An arginine set among the nonpolar side chains of a helix marked the binding site on the target, a DUF6455 domain-containing protein from Rhodobacterales. The binder was a helical miniprotein of 93 residues. All structures, and all gains, losses and neutral effects described here, were computational estimates rather than measurements.

Target sequence: MFGFKKMDEHADLVGRMADALGVDLIEEMQAGRLAPQELRATVVRCVGCGGAEDCAHFLSAHPDGADHTPAYCRNKDLLETLRGA

Starting binder sequence: MLLEQLSPSARKFIKKMYQHINLILYEAKRVEEAENLSKKEKKEIAEYLLRFMKFFLRIFKKAAKRTDDKSARETYKRAAANLEKIIERLEKN

Here is the predicted structure of the unmutated complex.
């Protein structure tokens, strides 16, 4: 719950992971498929993951995008569901 | 005033964003009134909520930059300016 620098860091990671999957979070929110409270929850789940370094490495290794999040990503179900929408 | 000039999706987006911002402000008030939290815990939770207000500020700014709709861009810029003022006030308290 704590660590405000972690919050900013994980918000960036959530955005970067969505971009890697080709999920436009702003468009999903504008379309009503992603509520603001759901976006807030993605950041919280990411903070609780503890895998920020592994996540950042994954993103660096996939500059052209990815079809799936890493298996450990706690936002896998949400992000891949949005991708299929 | 400008709401009628927005697309249905832009209206929905701005409405949901403001609804959640108001919820965060309500949560901040509830944390301040909580009897089971220390002063340190209340401060930590309040800073967490403030960080989310700043995150939503960045979303408004990104949405304003990305839209081709002039009316939506102005609405998002205004929302960003309003949220920035709220954040500044909360940071002083």
């Amino acid at each position: 719950m704590f660590g405000f620098k972690k919050m900013d860091e994980h918000a960036d990671l959530v955005g970067r992971m969505a971009d890697a999957l080709g999920v436009d979070l702003i468009e999903e929110m504008q379309a009503g498929r992603l509520a603001p409270q759901e976006l807030r929850a993605t950041v919280v789940r990411c903070v609780g993951c503890g895998g920020a370094e592994d996540c950042a490495h994954f993103l660096s290794a996939h500059p052209d995008g990815a079809d799936h999040t890493p298996a450990y990503c706690r936002n896998k179900d949400l992000l891949e569901t949005l991708r299929g929408a | 005033m400008l709401l009628e000039q927005l697309s249905p999706s832009a209206r929905k987006f701005i409405k949901k964003m403001y609804q959640h911002i108001n919820l965060i402000l309500y949560e901040a008030k509830r944390v301040e009134e909580a009897e089971n939290l220390s002063k340190k815990e209340k401060k930590e939770i309040a800073e967490y909520l403030l960080r989310f207000m700043k995150f939503f500020l960045r979303i408004f700014k990104k949405a304003a930059k990305r839209t081709d709709d002039k009316s939506a861009r102005e609405t998002y810029k205004r929302a960003a300016a309003n949220l920035e003022k709220i954040i500044e006030r909360l940071e002083k308290n």

The binder's first two helices faced the site, with binder Glu27 forming a salt bridge to that arginine, target Arg40. Each mutant was built on and compared with the baseline, the best design up to that point. Throughout, replaced residues belong to the binder, and the partners they touched belong to the target.

The first mutant combined phenylalanine 13 to tyrosine, glutamate 44 to tryptophan and tyrosine 48 to leucine. Phe13 had rested against Met29 and Gln30, Glu44 had grazed Phe4, and Tyr48 had contacted Met7 and hydrogen-bonded to Arg40. The substitutions reduced predicted affinity for the target. No reliable binding geometry emerged, and no single replacement could be blamed.

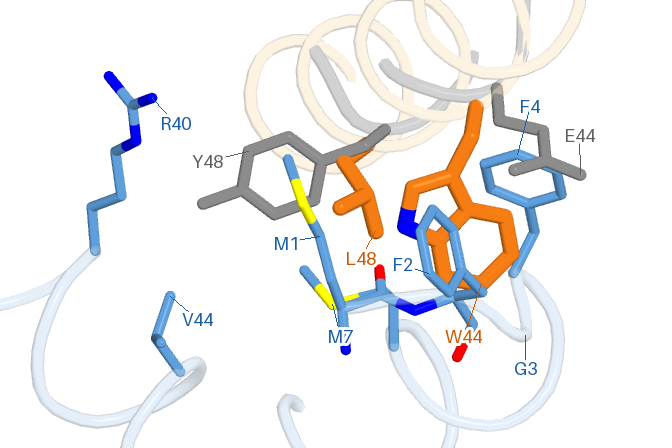
Tyrosine 48 to leucine and glutamate 44 to tryptophan, overlaid on the earlier pose near target Phe4, Met7 and Arg40, with old side chains gray, new ones orange and target residues blue. Throughout, dashed lines are the polar contacts of just the one model drawn; the text goes by what most predictions agree on, which may be fewer bonds.

Tyrosine 48 to tryptophan altered the same helix 2 neighbor of Met7 and Arg40, this time alone. With it applied, contact with the target was expected to strengthen, and the mutant became the baseline. Trp48 lay against Gly3, Met7 and Val47. The larger ring probably covered enough nonpolar surface to outweigh the lost hydrogen bond.

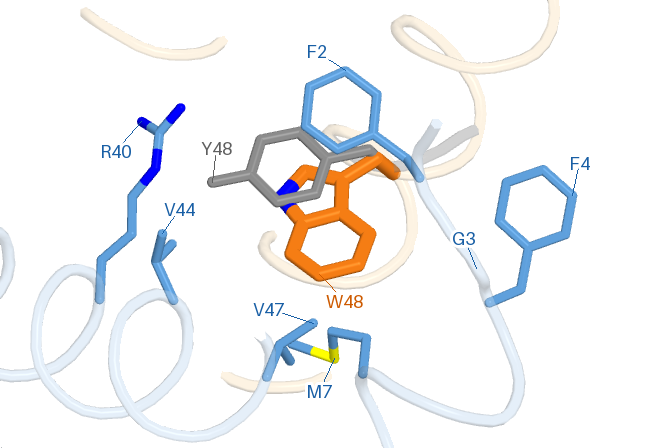
Tyrosine 48 to tryptophan, with target Gly3, Met7, Arg40 and Val47.

Alanine 10 to glutamate changed a helix 1 residue with no lasting target contact. Judged against the baseline, it conferred improved predicted binding and was retained. Glu10 only brushed Gln30, but binder Ser9 now touched Ala31 and hydrogen-bonded to the Gln30 backbone, while binder Tyr76 also hydrogen-bonded to Gln30. Binder Phe56 drew away from Pro36. The benefit may have been indirect, through a small shift in seating.

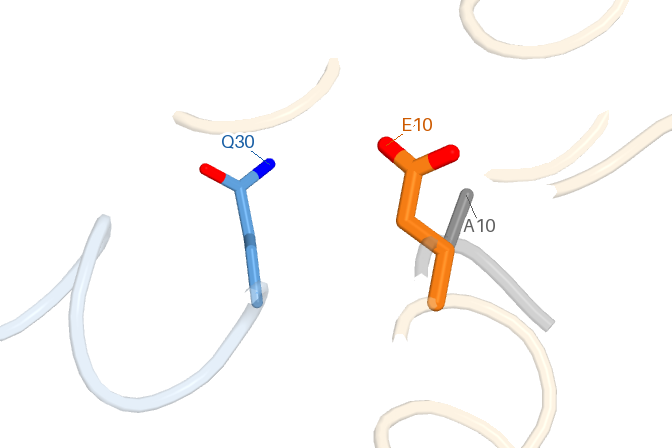
Alanine 10 to glutamate, with target Gln30.

Methionine 17 to valine, arginine 51 to glutamine and phenylalanine 52 to leucine were applied together. Met17 had touched Pro36; Arg51 had contacted Phe4 and Met7 and paired with Asp8; Phe52 had sat against Met7, Arg40 and Val43. The model expected binding to fall sharply. The complex could not be placed with confidence, perhaps because several interface side chains shrank at once.

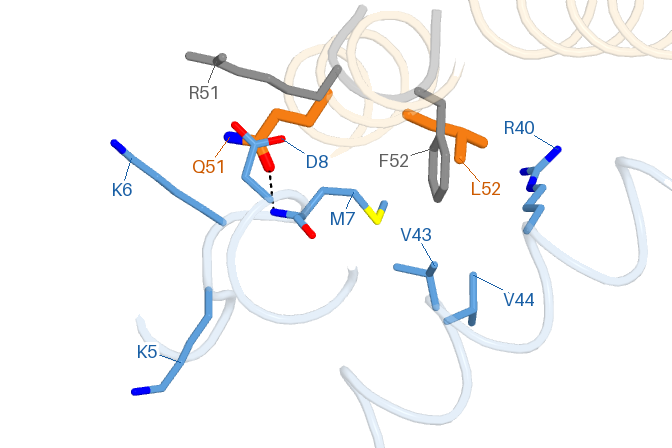
Arginine 51 to glutamine and phenylalanine 52 to leucine, with target Met7, Asp8, Arg40 and Val43.

Another mutant carried glutamate 10 to histidine, histidine 20 to serine and arginine 51 to leucine. Glu10 had bordered Gln30, Arg51 had paired with Asp8, and His20 had contacted Pro36, Gln37 and Arg40, hydrogen-bonding to the last. These substitutions lowered predicted affinity. Ser20 reached only Pro36, Leu51 exchanged the salt bridge for wider packing, and His10 remained peripheral. Binder Ser9 also lost its contacts. Shortening residue 20 was a plausible but unisolated cause.

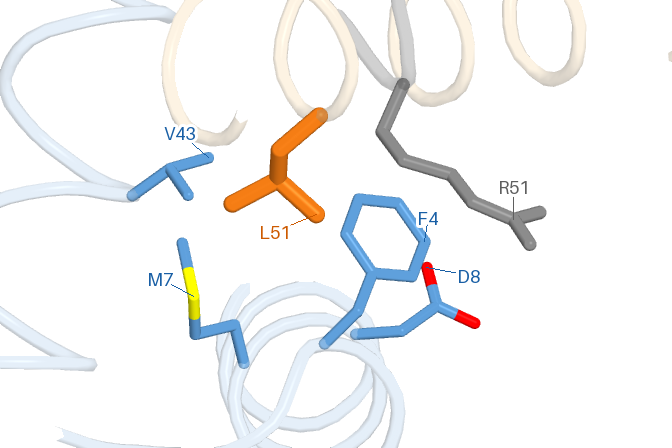
Arginine 51 to leucine, with target Phe4, Met7, Asp8 and Val43.

Arginine 51 to glutamine was then tested alone, at the position facing Phe4, Met7 and Asp8. Contact with the target was predicted to persist essentially unchanged, and the baseline stood. Gln51 kept Phe4 and Met7 but lost the salt bridge, while binder Phe52, Phe55 and Phe56 gained Val44, Val43 and Pro36, respectively. The ion pair appeared dispensable, or was offset by this packing.

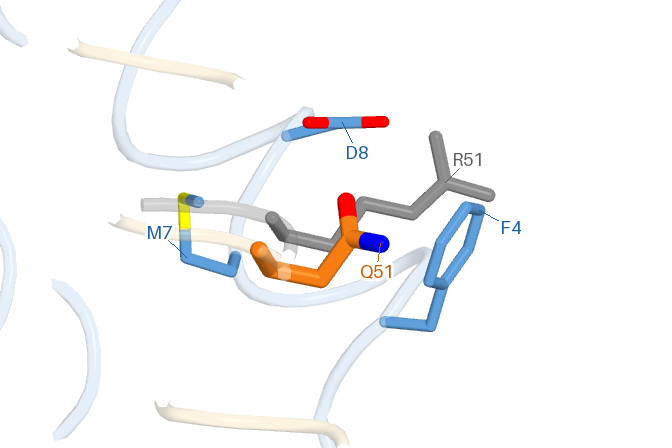
Arginine 51 to glutamine, with target Phe4, Met7 and Asp8.

Phenylalanine 13 to asparagine accompanied histidine 20 to lysine and phenylalanine 56 to tyrosine. Phe13 had covered Met29 and Gln30, His20 had engaged Pro36, Gln37 and Arg40, and Phe56 had lightly touched Pro36 and Leu39. Relative to the baseline, the set conferred greatly diminished predicted binding. No dependable pose was found. Lysine may have repelled Arg40, and the other replacements brought polar groups toward nonpolar surface.

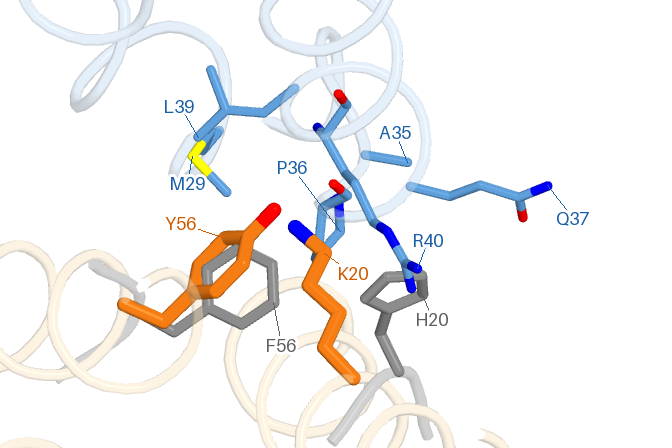
Histidine 20 to lysine and phenylalanine 56 to tyrosine, overlaid on the earlier pose near target Pro36, Leu39 and Arg40.

Serine 9 to arginine was combined with arginine 51 to glutamine and leucine 57 to alanine. Ser9 had contacted Ala31 and the Gln30 backbone, Arg51 had paired with Asp8, and Leu57 had no regular partner. The model expected binding to rise, and all three replacements entered the baseline. Arg9 formed a salt bridge with target Glu27 and leaned on Gln30, Gln51 touched Met7, and Ala57 stayed clear. Binder Arg58 took over Asp8, although binder Tyr76 lost its hydrogen bond. The new ion pairs may have helped, but this mutant could not apportion the credit.

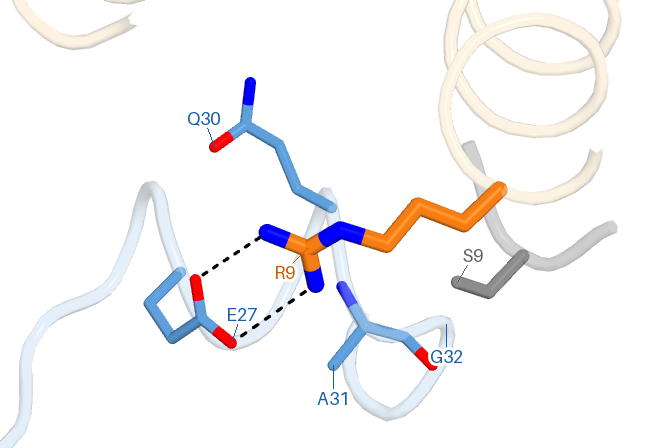
Serine 9 to arginine, with target Glu27, Gln30 and Ala31.

Arginine 78 to serine altered a helix 3 residue lacking any consistent target contact. The substitution was about neutral with respect to predicted affinity and was not kept. Ser78 likewise touched nothing on the target, which probably explained the indifference.

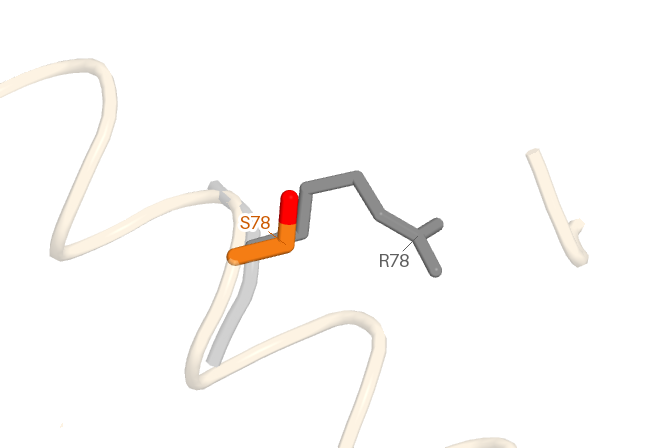
Arginine 78 to serine, with no target residue near enough to be drawn.

Lysine 16 to threonine changed a helix 1 residue lying against Pro36. With this replacement, contact was expected to remain much the same, and the baseline kept lysine. Thr16 still met Pro36, suggesting that neither length nor charge was needed there.

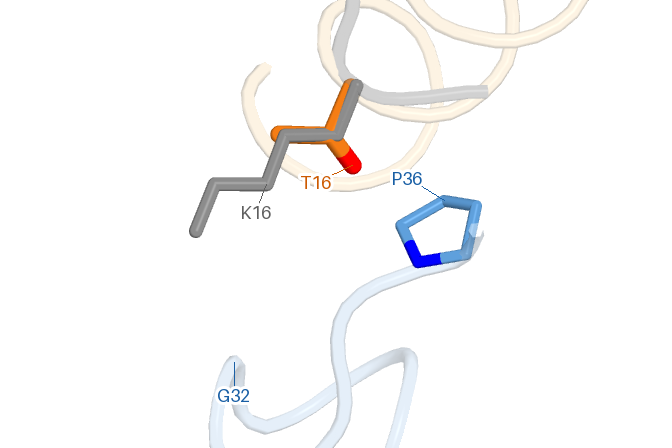
Lysine 16 to threonine, with target Gly32 and Pro36.

Isoleucine 45 to glutamine, phenylalanine 52 to leucine and phenylalanine 55 to isoleucine all lay in helix 2. Ile45 had touched Phe2; Phe52 had contacted Met7, Arg40, Val43 and Val44; Phe55 had contacted Ala11, Leu39 and Val43. Against the baseline, they conferred no clear change in predicted binding and were set aside. Gln45 left the interface, Leu52 kept Met7 and Arg40, and Ile55 met Met7 and Ala11. This patch seemed to accept aliphatic side chains in place of rings.

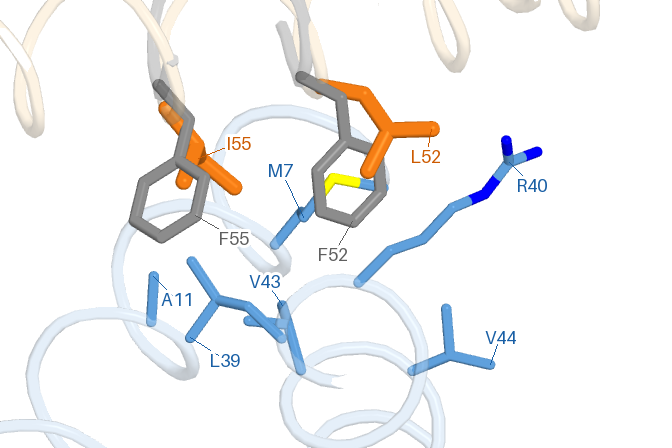
Phenylalanine 55 to isoleucine and phenylalanine 52 to leucine, with target Met7, Ala11, Leu39, Arg40 and Val43.

Arginine 9 to glutamate reversed the charge of the residue paired with target Glu27 and resting on Gln30. The model expected binding to fall. Glu9 merely skimmed Gln30, and the lost salt bridge, possibly compounded by repulsion from Glu27, was the likely cause.

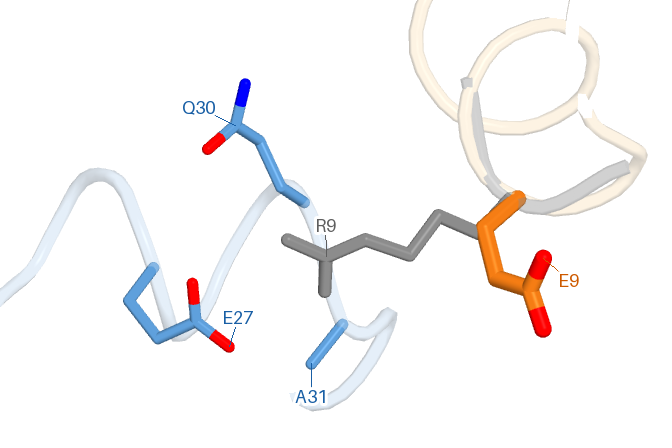
Arginine 9 to glutamate, with target Glu27, Gln30 and Ala31.

Phenylalanine 52 to glutamine was joined by arginine 66 to isoleucine and tyrosine 76 to threonine. Phe52 had occupied the patch around Met7 and Val43, Arg66 had paired with Asp24 and touched Ile26, and Tyr76 had grazed Gln30. The substitutions strongly reduced predicted affinity. The pose became uncertain; an amide on nonpolar surface and removal of the Asp24 partner were both possible reasons.

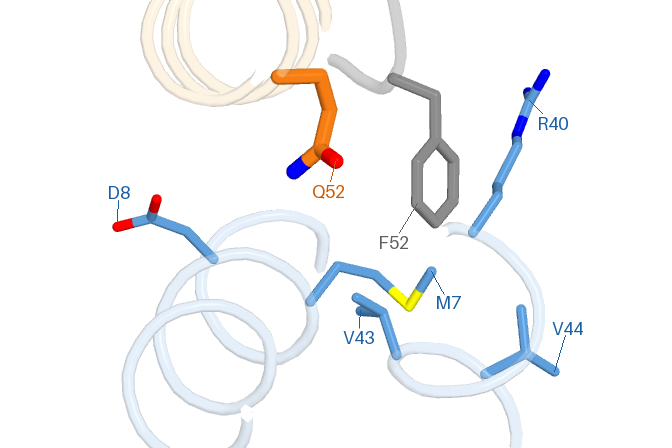
Phenylalanine 52 to glutamine, with target Met7, Arg40, Val43 and Val44.

Glutamate 44 to tyrosine, isoleucine 59 to lysine and alanine 63 to methionine came next. Glu44 had contacted Phe4, Ile59 had nestled against Ile26 and Leu39, and Ala63 had just reached Ile26 and Gln30. With these applied, contact was predicted to weaken severely. No trustworthy arrangement resulted. Lys59 may have buried a charge, or Met63 may have crowded the interface.

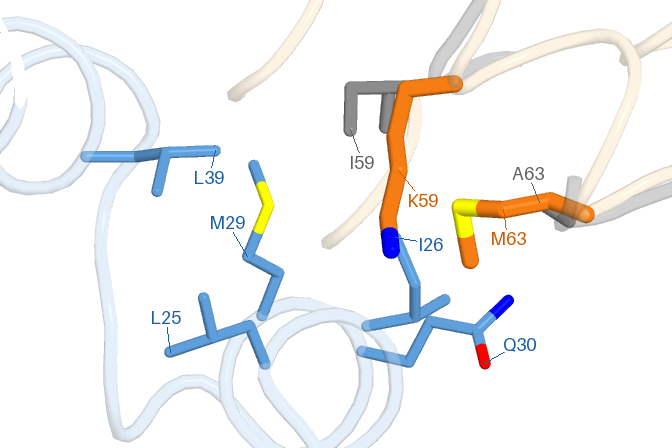
Isoleucine 59 to lysine and alanine 63 to methionine, overlaid on the earlier pose near target Ile26, Met29, Gln30 and Leu39.

Arginine 9 to histidine returned to the partner of target Glu27 and Gln30. Judged against the baseline, it conferred diminished predicted binding. His9 made only glancing contact with Gln30 and Ala31. Together with the glutamate mutant, this suggested that a long, positively charged side chain was needed to engage Glu27.

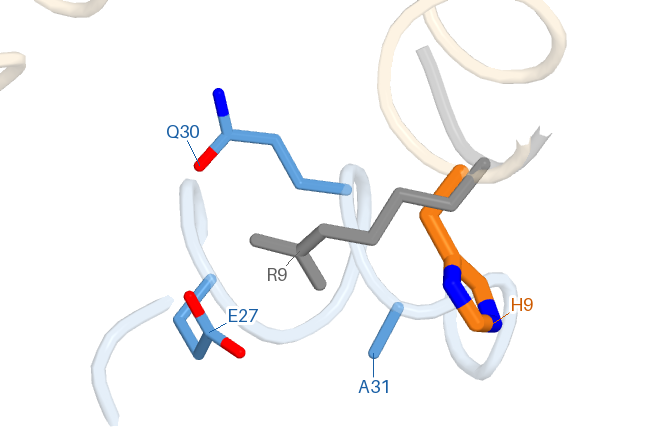
Arginine 9 to histidine, with target Glu27, Gln30 and Ala31.

Isoleucine 14 to valine was combined with methionine 17 to valine and phenylalanine 52 to leucine. Ile14 had no persistent partner, Met17 had touched Pro36, and Phe52 had contacted Met7, Arg40, Val43 and Val44. The model expected binding to rise, and this mutant became the baseline. Val14 stayed off the target, Val17 brushed Met29 and Pro36, and Leu52 retained Met7 and Arg40. Binder Trp48 moved from Val47 to Val44, and binder Arg66 and Tyr76 gained hydrogen bonds to Gln30. Smaller side chains may have let the helices settle differently. Val17, Gln51 and Leu52 had fared badly together in an earlier background, so their effect apparently depended on context.

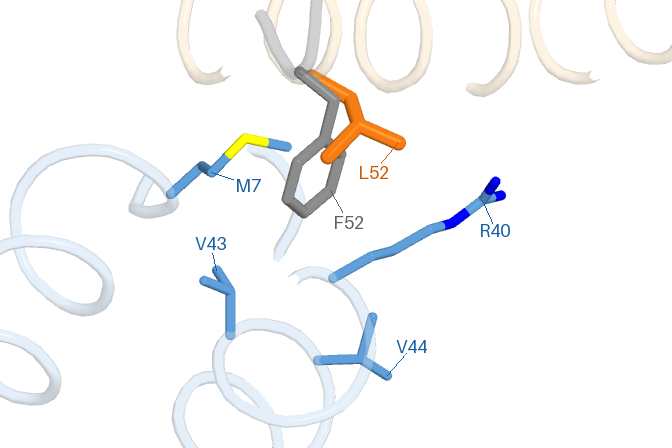
Phenylalanine 52 to leucine, with target Met7, Arg40, Val43 and Val44.

Isoleucine 59 to glutamate changed only the residue lying against Ile26 and Leu39. The substitution greatly reduced predicted affinity. The binder could no longer be reliably positioned. As with the lysine-containing mutant, placing a charge against these nonpolar residues was probably costly.

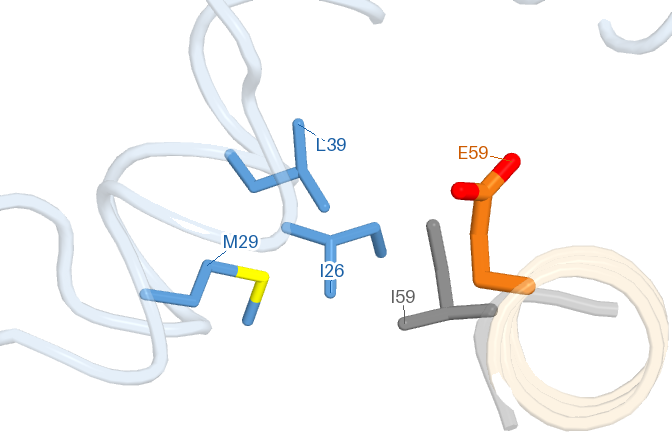
Isoleucine 59 to glutamate, overlaid on the earlier pose near target Ile26, Met29 and Leu39.

Valine 17 to glutamine altered a residue in light contact with Met29 and Pro36. With it applied, contact with the target was expected to weaken markedly. Yet Gln17 lay against Pro36, and binder Phe56 gained Leu39 and Arg40, so the contacts did not explain the loss. Since both methionine and valine had been accommodated, partial burial of a polar amide was a possible cause.

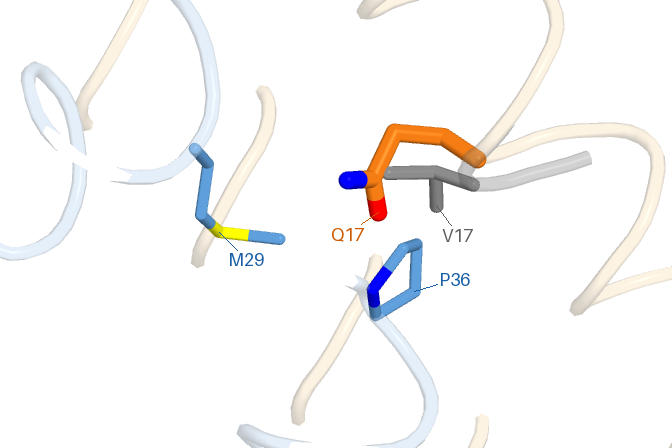
Valine 17 to glutamine, with target Met29 and Pro36.

Phenylalanine 13 to tyrosine was tested with leucine 49 to methionine and arginine 58 to glutamate. Phe13 had covered Met29 and Gln30, Leu49 had grazed Arg40, and Arg58 had paired with Asp8. Against the baseline, the set conferred much poorer predicted binding. No credible pose remained. Glu58 may have repelled Asp8, and every mutant altering Phe13 had lost its pose, although none changed that residue alone.

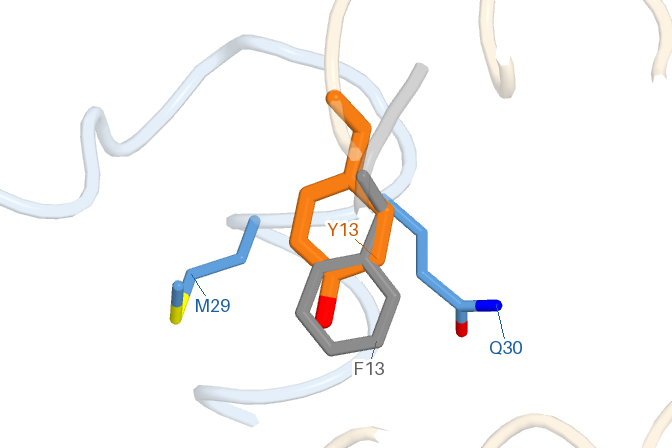
Phenylalanine 13 to tyrosine, with target Met29 and Gln30.

The best design was therefore the baseline carrying Arg9, Glu10, Val14, Val17, Trp48, Gln51, Leu52 and Ala57. Its predicted binding was far better than that of the starting binder, and its interface was modelled with confidence.

Final binder sequence: MLLEQLSPRERKFVKKVYQHINLILYEAKRVEEAENLSKKEKKEIAEWLLQLMKFFARIFKKAAKRTDDKSARETYKRAAANLEKIIERLEKN

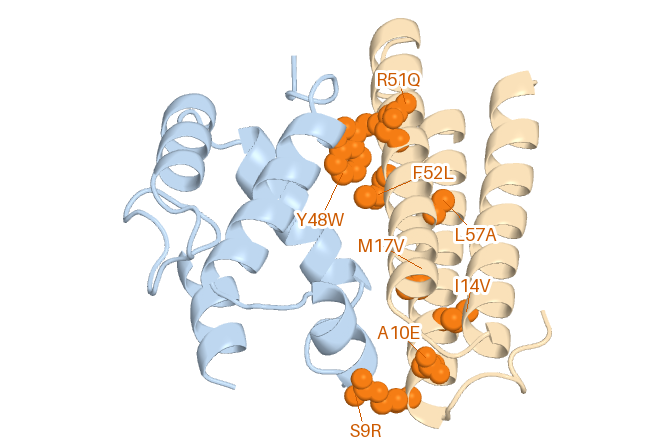
The whole final complex, with the target pale blue, the binder pale orange and side chains differing from the start as orange spheres.

The predictions favored a nonpolar center: tryptophan at binder position 48 against target Met7 and Val44, aromatic or aliphatic residues at 52 and 55, isoleucine at 59 against target Ile26 and Leu39, and a nonpolar residue at 17 near target Pro36. Around it, they favored arginine at binder position 9 for target Glu27 and, apparently indirectly, glutamate at 10. Less directly, they supported keeping binder Phe13 on target Met29, binder His20 beside target Arg40, and binder Arg58 and Arg66 opposite target Asp8 and Asp24. Binder Glu27 paired with target Arg40 but was never varied, while positions 16, 51 and 78 tolerated the polar replacements tried. The changes most clearly disfavored in the binder were a charge at 59, glutamine at 17 and loss of the long positive side chain at 9.